Student: The target is an SMI1/KNR4 family protein from Lysobacter: MGFKEDLLQTGLVVEQEIEGCSQEEVDALAKSIGRPLPKAYVEFLLAMGRKAGDFMAGTDTFWRHLSWLQKTAERLVAERSAAPLPESAFVFYMHQGYEFGYFLLDEGDDPPVYQFVTMKARSERVTDSLTGYFNEMLKLFRE

The starting nanobody, numbered sequentially, is: DVQLQASGGGSVQAGGSLRLSCVASQNIGIFKFAGWYRQVPGSQRERVALIFGDTTRLAGSVEGRFTISRDNAKNSIYLQMNNLKPEDSAVYYCRAVLRTAYWGQGTQVTVSS

Predicted complex (target, then binder):
């Protein structure tokens, strides 16, 4: 079952509030980073990458945010004197400088999610897969 | 960890008003979202109001009568309840979400005819 269908079943978001990226936009993003995107992330972008009603509202995770997430994450890591992110890291969300999440571009089509918590100044693996991460966020939203 | 303290419940006659408060032990700006829920004994907990940054969403049964808001300076989330009806009687809980959900203890609201 797809992420869009699961979101609609919550009853908190209607279809008009959900907008995915175009295939052209996804292709342009992959080209700009010079590497293929994980299949699970492409599916998120195509399903709801531009907006998803109140789902993930207040967290910078949508298309309009992506252009600055990498630099902001690098700045936060440096400000905390933490180890630099791995070269293959792709930051896909940022919550107000408190934390950000990333996956590694070389860890498959549904990669583990890592989370950098600013107060701890370190990363931890928080889910075994990107789909698992979004499913957990959906569960919190639905309750 | 995060602690939420709910208060402001009480007894009021129909048509009256109450304001519920939920004070957080941390800066409320870090929460992804927060809300108010209510439960009548023997029933499932009902979502009453949600707040996501500057955006709010009310249940249809309370829209136009209730307002959810926040005050970052006081680390507080509020539920203003106007034109109260007997069917609004319930235990009200605040909830905030960061990495997981945190719940306040309930506060009883009783609306008499």
């Amino acid at each position: 079952m797809g992420f869009k269908e699961d979101l609609l079943q919550t009853g908190l978001v209607v279809e008009q509030e959900i907008e995915g990226c175009s295939q052209e936009e996804v292709d342009a993003l992959a080209k700009s980073i010079g590497r293929p995107l994980p299949k699970a992330y492409v599916e998120f972008l195509l399903a709801m990458g531009r907006k998803a009603g109140d789902f993930m509202a207040g967290t910078d995770t949508f298309w309009r945010h992506l252009s600055w997430l990498q630099k902001t994450a690098e700045r936060l890591v440096a400000e905390r004197s933490a180890a630099p992110l791995p070269e293959s890291a792709f930051v896909f969300y940022m919550h107000q400088g408190y934390e950000f999440g990333y996956f590694l571009l070389d860890e498959g089509d549904d990669p583990p999610v890592y989370q950098f918590v600013t107060m701890k100044a370190r990363s931890e693996r928080v889910t075994d897969s990107l789909t698992g991460y979004f499913n957990e966020m959906l569960k919190l939203f639905r309750e | 960890d995060v602690q939420l303290q709910a208060s402001g419940g009480g007894s009021v006659q129909a048509g009256g008003s109450l304001r519920l408060s939920c004070v957080a032990s941390q800066n409320i700006g870090i929460f992804k979202f927060a809300g108010w829920y209510r439960q009548v004994p023997g029933s499932q907990r009902e979502r009453v109001a949600l707040i996501f940054g500057d955006t709010t969403r009310l249940a249809g049964s309370v829209e136009g009568r209730f307002t959810i808001s926040r005050d970052n300076a006081k680390n507080s989330i509020y539920l203003q309840m106007n034109n109260l009806k007997p069917e609004d009687s319930a235990v009200y809980y605040c909830r905030a979400v960061l990495r997981t959900a945190y719940w306040g203890q309930g506060t009883q609201v009783t609306v008499s005819s």

Tutor: Every structure and outcome here is computed rather than measured.

Student: The first round combines F31L and K32Q in CDR1 with T55G in CDR2. What do the old residues touch?

Tutor: K32 lies against target H95 and forms a salt bridge with E99, while F31 and T55 graze target H95 and D54, respectively. Predicted affinity falls sharply, leaving no reliable pose. Losing the salt bridge may matter, but the substitutions cannot be separated.

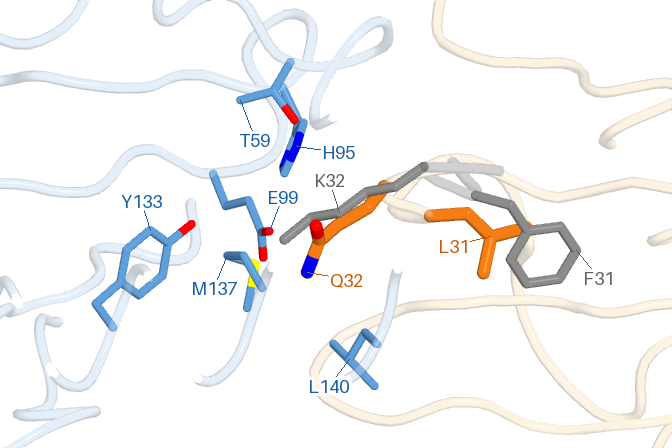
K32Q and F31L near target H95 and E99, with old side chains gray, new ones orange and target residues blue. Throughout, dashed lines are the polar contacts of just the one model drawn; the text counts only contacts that most of the models share.

Student: What about I30T in CDR1?

Tutor: I30 rests on target Y98, and its backbone hydrogen-bonds to H95. The substitution is predicted to be harmless. Threonine loses that bond but still meets Y98, which may suffice. The template stays.

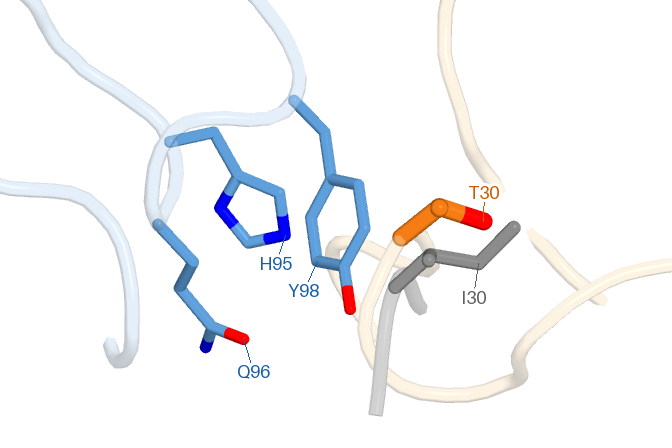
I30T near target H95 and Y98.

Student: And G53D in CDR2?

Tutor: G53 has no consistent contact with the target. Computed binding goes up, making this the template. Aspartate only brushes target G58, so the contacts do not explain the gain.

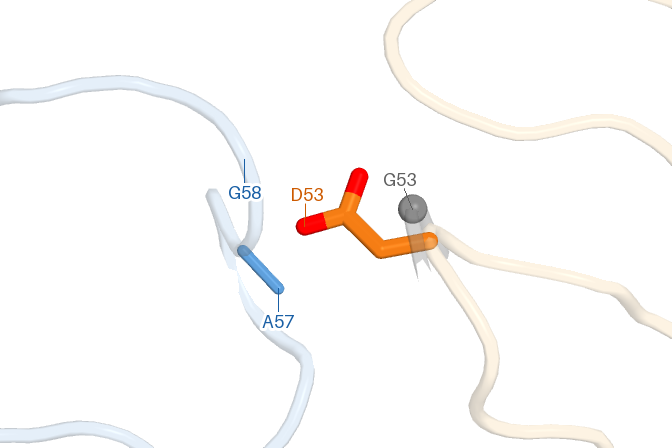
G53D near target A57 and G58.

Student: How does I30Y fare?

Tutor: I30 still contacts target H95 and Y98. Predicted affinity holds level, and the template stays. Tyrosine keeps the backbone bond to H95 but loses the Y98 packing, suggesting that this packing is dispensable.

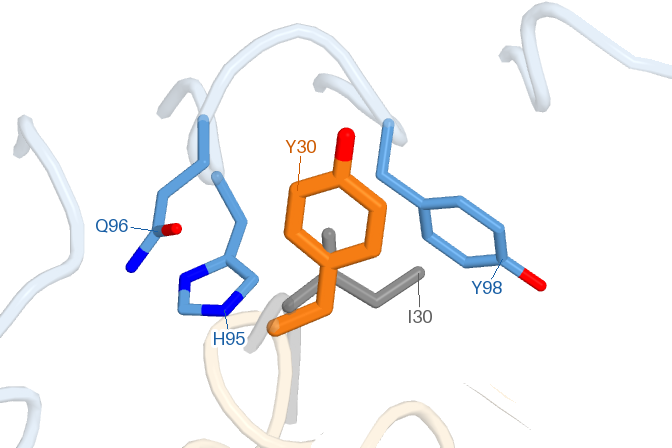
I30Y near target H95 and Y98.

Student: What happens with R95W in CDR3?

Tutor: Binder R95 hydrogen-bonds to the backbone of target L140 and E143, and also packs and forms a salt bridge with E143. Computed binding goes down steeply, with no dependable pose. Tryptophan lacks arginine's charge and multiple hydrogen-bond donors, which probably suit this acidic end of the target.

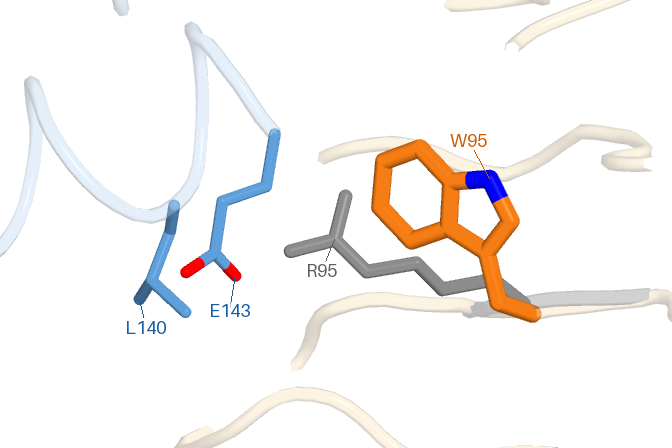
R95W, overlaid on the template's pose, near target L140 and E143.

Student: What does F52Y do in CDR2?

Tutor: F52 sits against target D54 and F141. Predicted affinity increases, and this becomes the template. Tyrosine trades F141 for target A57 and hydrogen-bonds to D54, so its hydroxyl likely suits that carboxylate. Contacts also shift elsewhere, with framework W103 now meeting target E143.

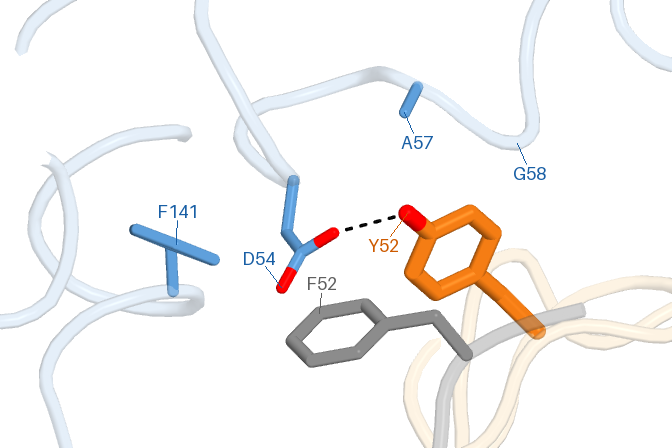
F52Y near target D54, A57 and F141.

Student: And K32T?

Tutor: K32 packs against target T59 and H95 and pairs with E99. The substitution is predicted to be very harmful, and no trustworthy pose emerges. Threonine is probably too short to fill this site or reach E99.

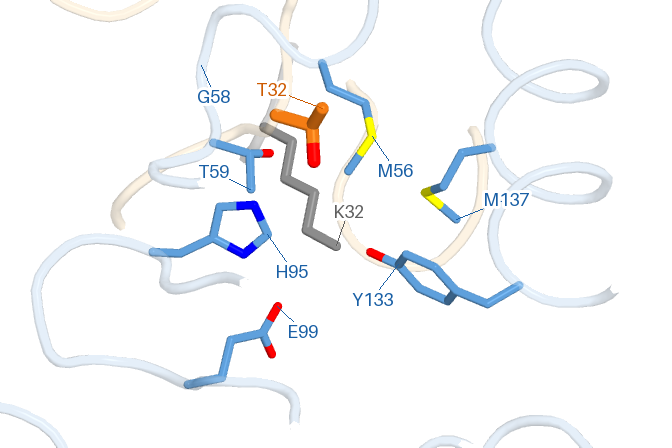
K32T near target T59, H95 and E99.

Student: What about F31L alone?

Tutor: F31 only grazes target H95. Predicted affinity decreases, so the template stays. Leucine touches H95 just as lightly, leaving the loss unexplained by contacts. Perhaps the ring supports the shape of CDR1.

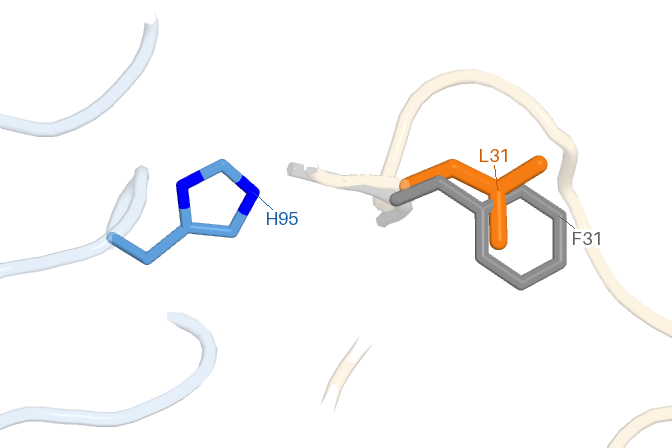
F31L near target H95.

Student: How about Y52H?

Tutor: Y52 hydrogen-bonds to target D54 and rests against D54 and A57. Computed binding goes far down. Histidine keeps these contacts, so they offer no explanation, though its smaller, more polar ring may fit less well.

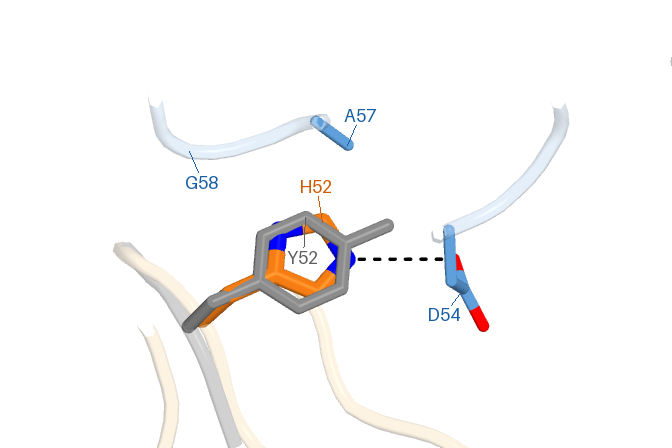
Y52H near target D54 and A57.

Student: This round combines K32Y, D53Y and, in CDR3, T100R. What happens?

Tutor: K32 contacts target T59, H95 and E99. Binder D53 skims target A57, G58 and Q96, and T100 skims L140. Predicted affinity rises, and all three enter the template. Y32 packs against target T59, H95, E99 and M137 and hydrogen-bonds to Y93 and E99. Y53 lies on target G58 and Q96, bonding to the G58 backbone, while R100 remains peripheral. The tyrosines plausibly add both packing and polar contacts, but no substitution can take sole credit.

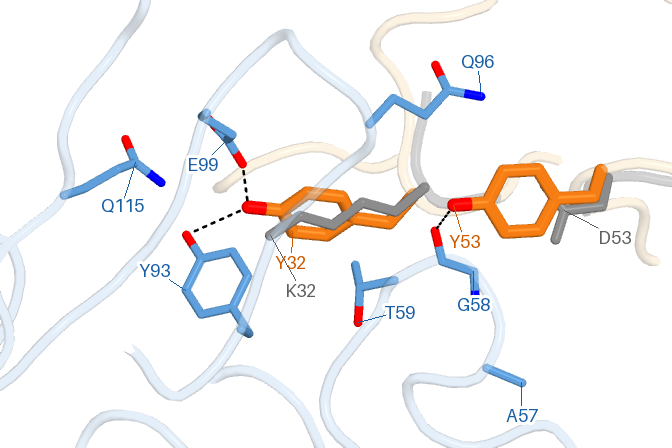
K32Y and D53Y near target G58, T59, Y93, Q96 and E99.

Student: What about L50R and Y53L in CDR2, with V97I in CDR3?

Tutor: L50 rests on target D54, Y53 on G58 and Q96, and V97 on L140. Together the substitutions are predicted to be very harmful. R50 bonds to the backbone of target F141 and E143, and I97 keeps L140. L53 loses Q96 and the hydrogen bond to G58, while binder G29 and F31 lose backbone bonds to target H95. Those losses may outweigh the new bonds, though the blame cannot be divided.

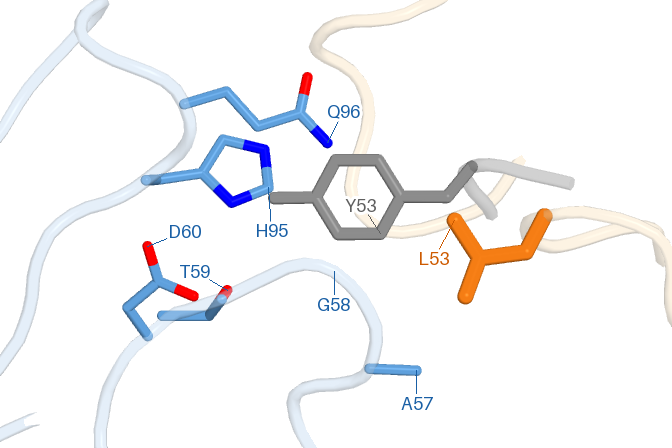
Y53L near target G58 and Q96.

Student: And I30L?

Tutor: I30 has its backbone bond to target H95 and its packing against Y98. Computed binding is essentially unchanged, and the template stays. Leucine keeps both, as might be expected of a similar hydrophobic side chain.

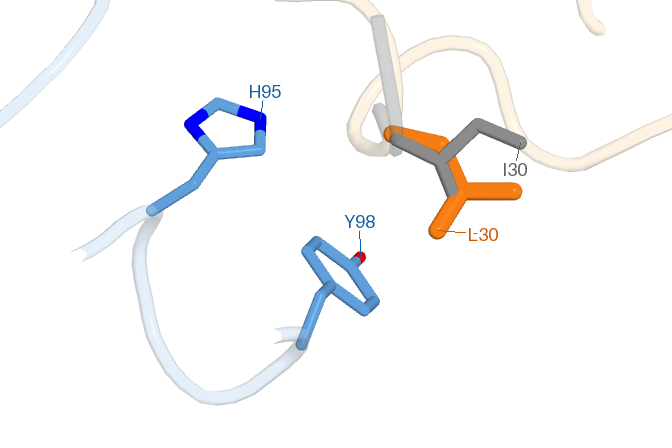
I30L near target H95 and Y98.

Student: What comes of I30F with R99K and R100D in CDR3?

Tutor: I30 contacts target H95 and Y98. R99 lies against target Q115 and V126, bonding to the V126 backbone, and R100 brushes L140. Predicted affinity falls sharply, without a reliable pose. Since position 30 accepts tyrosine, the lost arginines or added negative charge seem likelier causes, but neither is isolated.

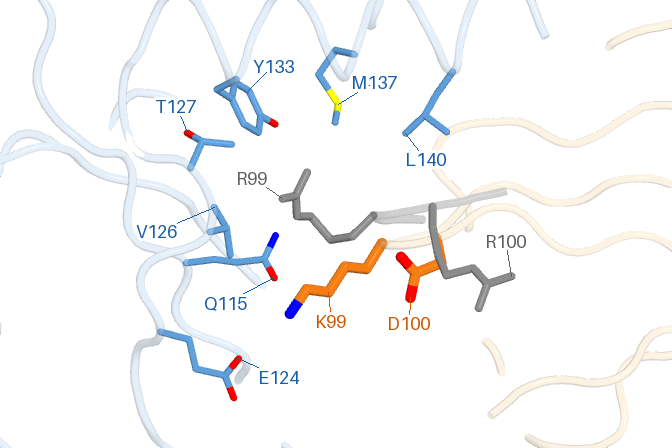
R99K and R100D near target Q115, V126 and L140.

Student: How does I30T do on this template?

Tutor: I30 again contacts target H95 and Y98. The substitution is predicted to be harmless, and the template stays. This time threonine preserves both contacts, further suggesting that side-chain identity matters little here.

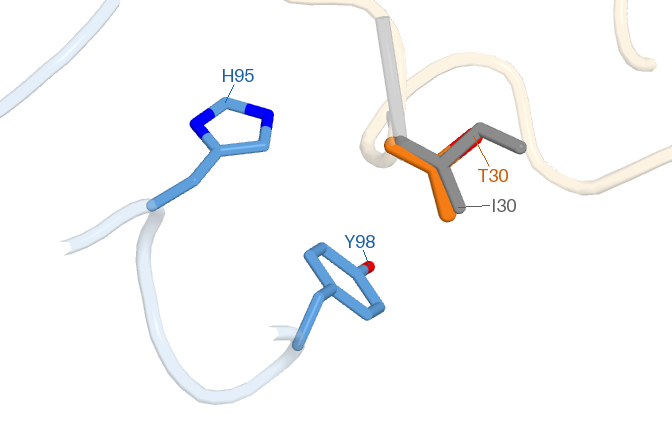
I30T beside target H95 and Y98.

Student: And F31N?

Tutor: F31 now hydrogen-bonds through its backbone to target H95. Predicted affinity decreases greatly, and no dependable pose remains. Asparagine could make the same backbone bond, so, as with leucine, the missing ring may leave the loop less well supported.

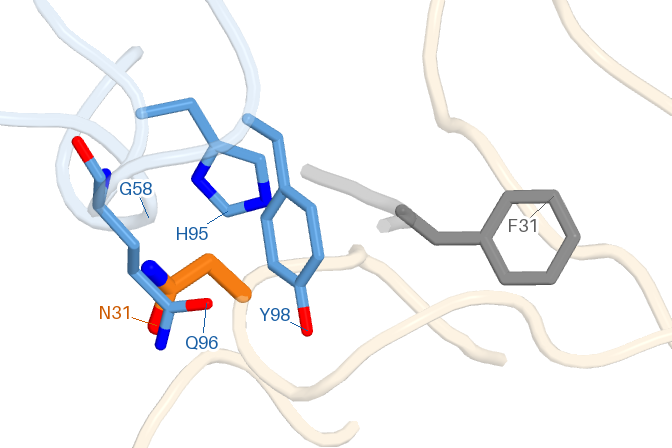
F31N, overlaid on the template's pose, near target H95 and Y98.

Student: What about L98D in CDR3?

Tutor: Binder L98 lightly touches target E99 and L140. The substitution is predicted to be helpful and joins the template. Aspartate merely brushes L140, so the contacts give no clear reason. Replacing a poorly buried hydrophobic side chain might help.

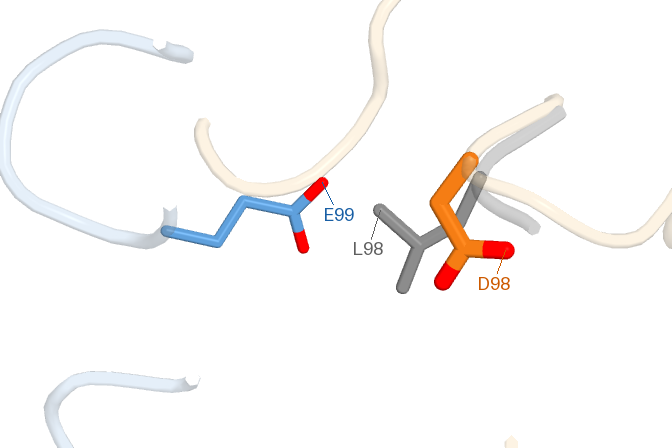
L98D near target E99.

Student: Which design comes out best overall?

Tutor: The one carrying K32Y, F52Y, G53Y, L98D and T100R. Its modelled interface is confident, and its predicted affinity is far above that of the start: DVQLQASGGGSVQAGGSLRLSCVASQNIGIFYFAGWYRQVPGSQRERVALIYYDTTRLAGSVEGRFTISRDNAKNSIYLQMNNLKPEDSAVYYCRAVDRRAYWGQGTQVTVSS

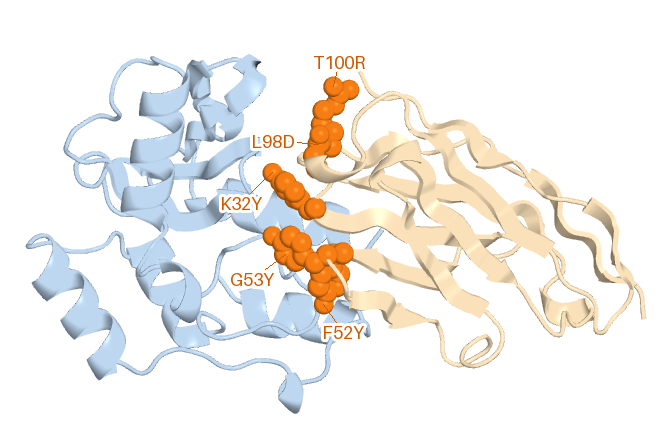
The final complex, with the target pale blue, the binder pale orange and side chains that differ from the start as orange spheres.

Student: What does this target want from a binder?

Tutor: The predictions favor a CDR1 whose backbone, at positions 29 to 31, hydrogen-bonds to target H95. Binder position 30 is tolerant, but 31 prefers phenylalanine. Position 32 favors a long side chain that packs against target H95 and bonds to E99, as lysine and tyrosine do.

In CDR2, they favor tyrosine at 52 against target D54. Tyrosine at 53 fits against target G58 and Q96, though its support comes from combined substitutions.

In CDR3, they favor arginine at 95 to hold the target's end at L140 and E143, and aspartate over leucine at 98. Binder R99 also reaches target V126 and E136, while F33 and V97 provide hydrophobic packing against target F141 and L140, but none is varied alone.

The predictions argue against leucine or asparagine at binder position 31, threonine at 32, histidine at 52 and tryptophan at 95.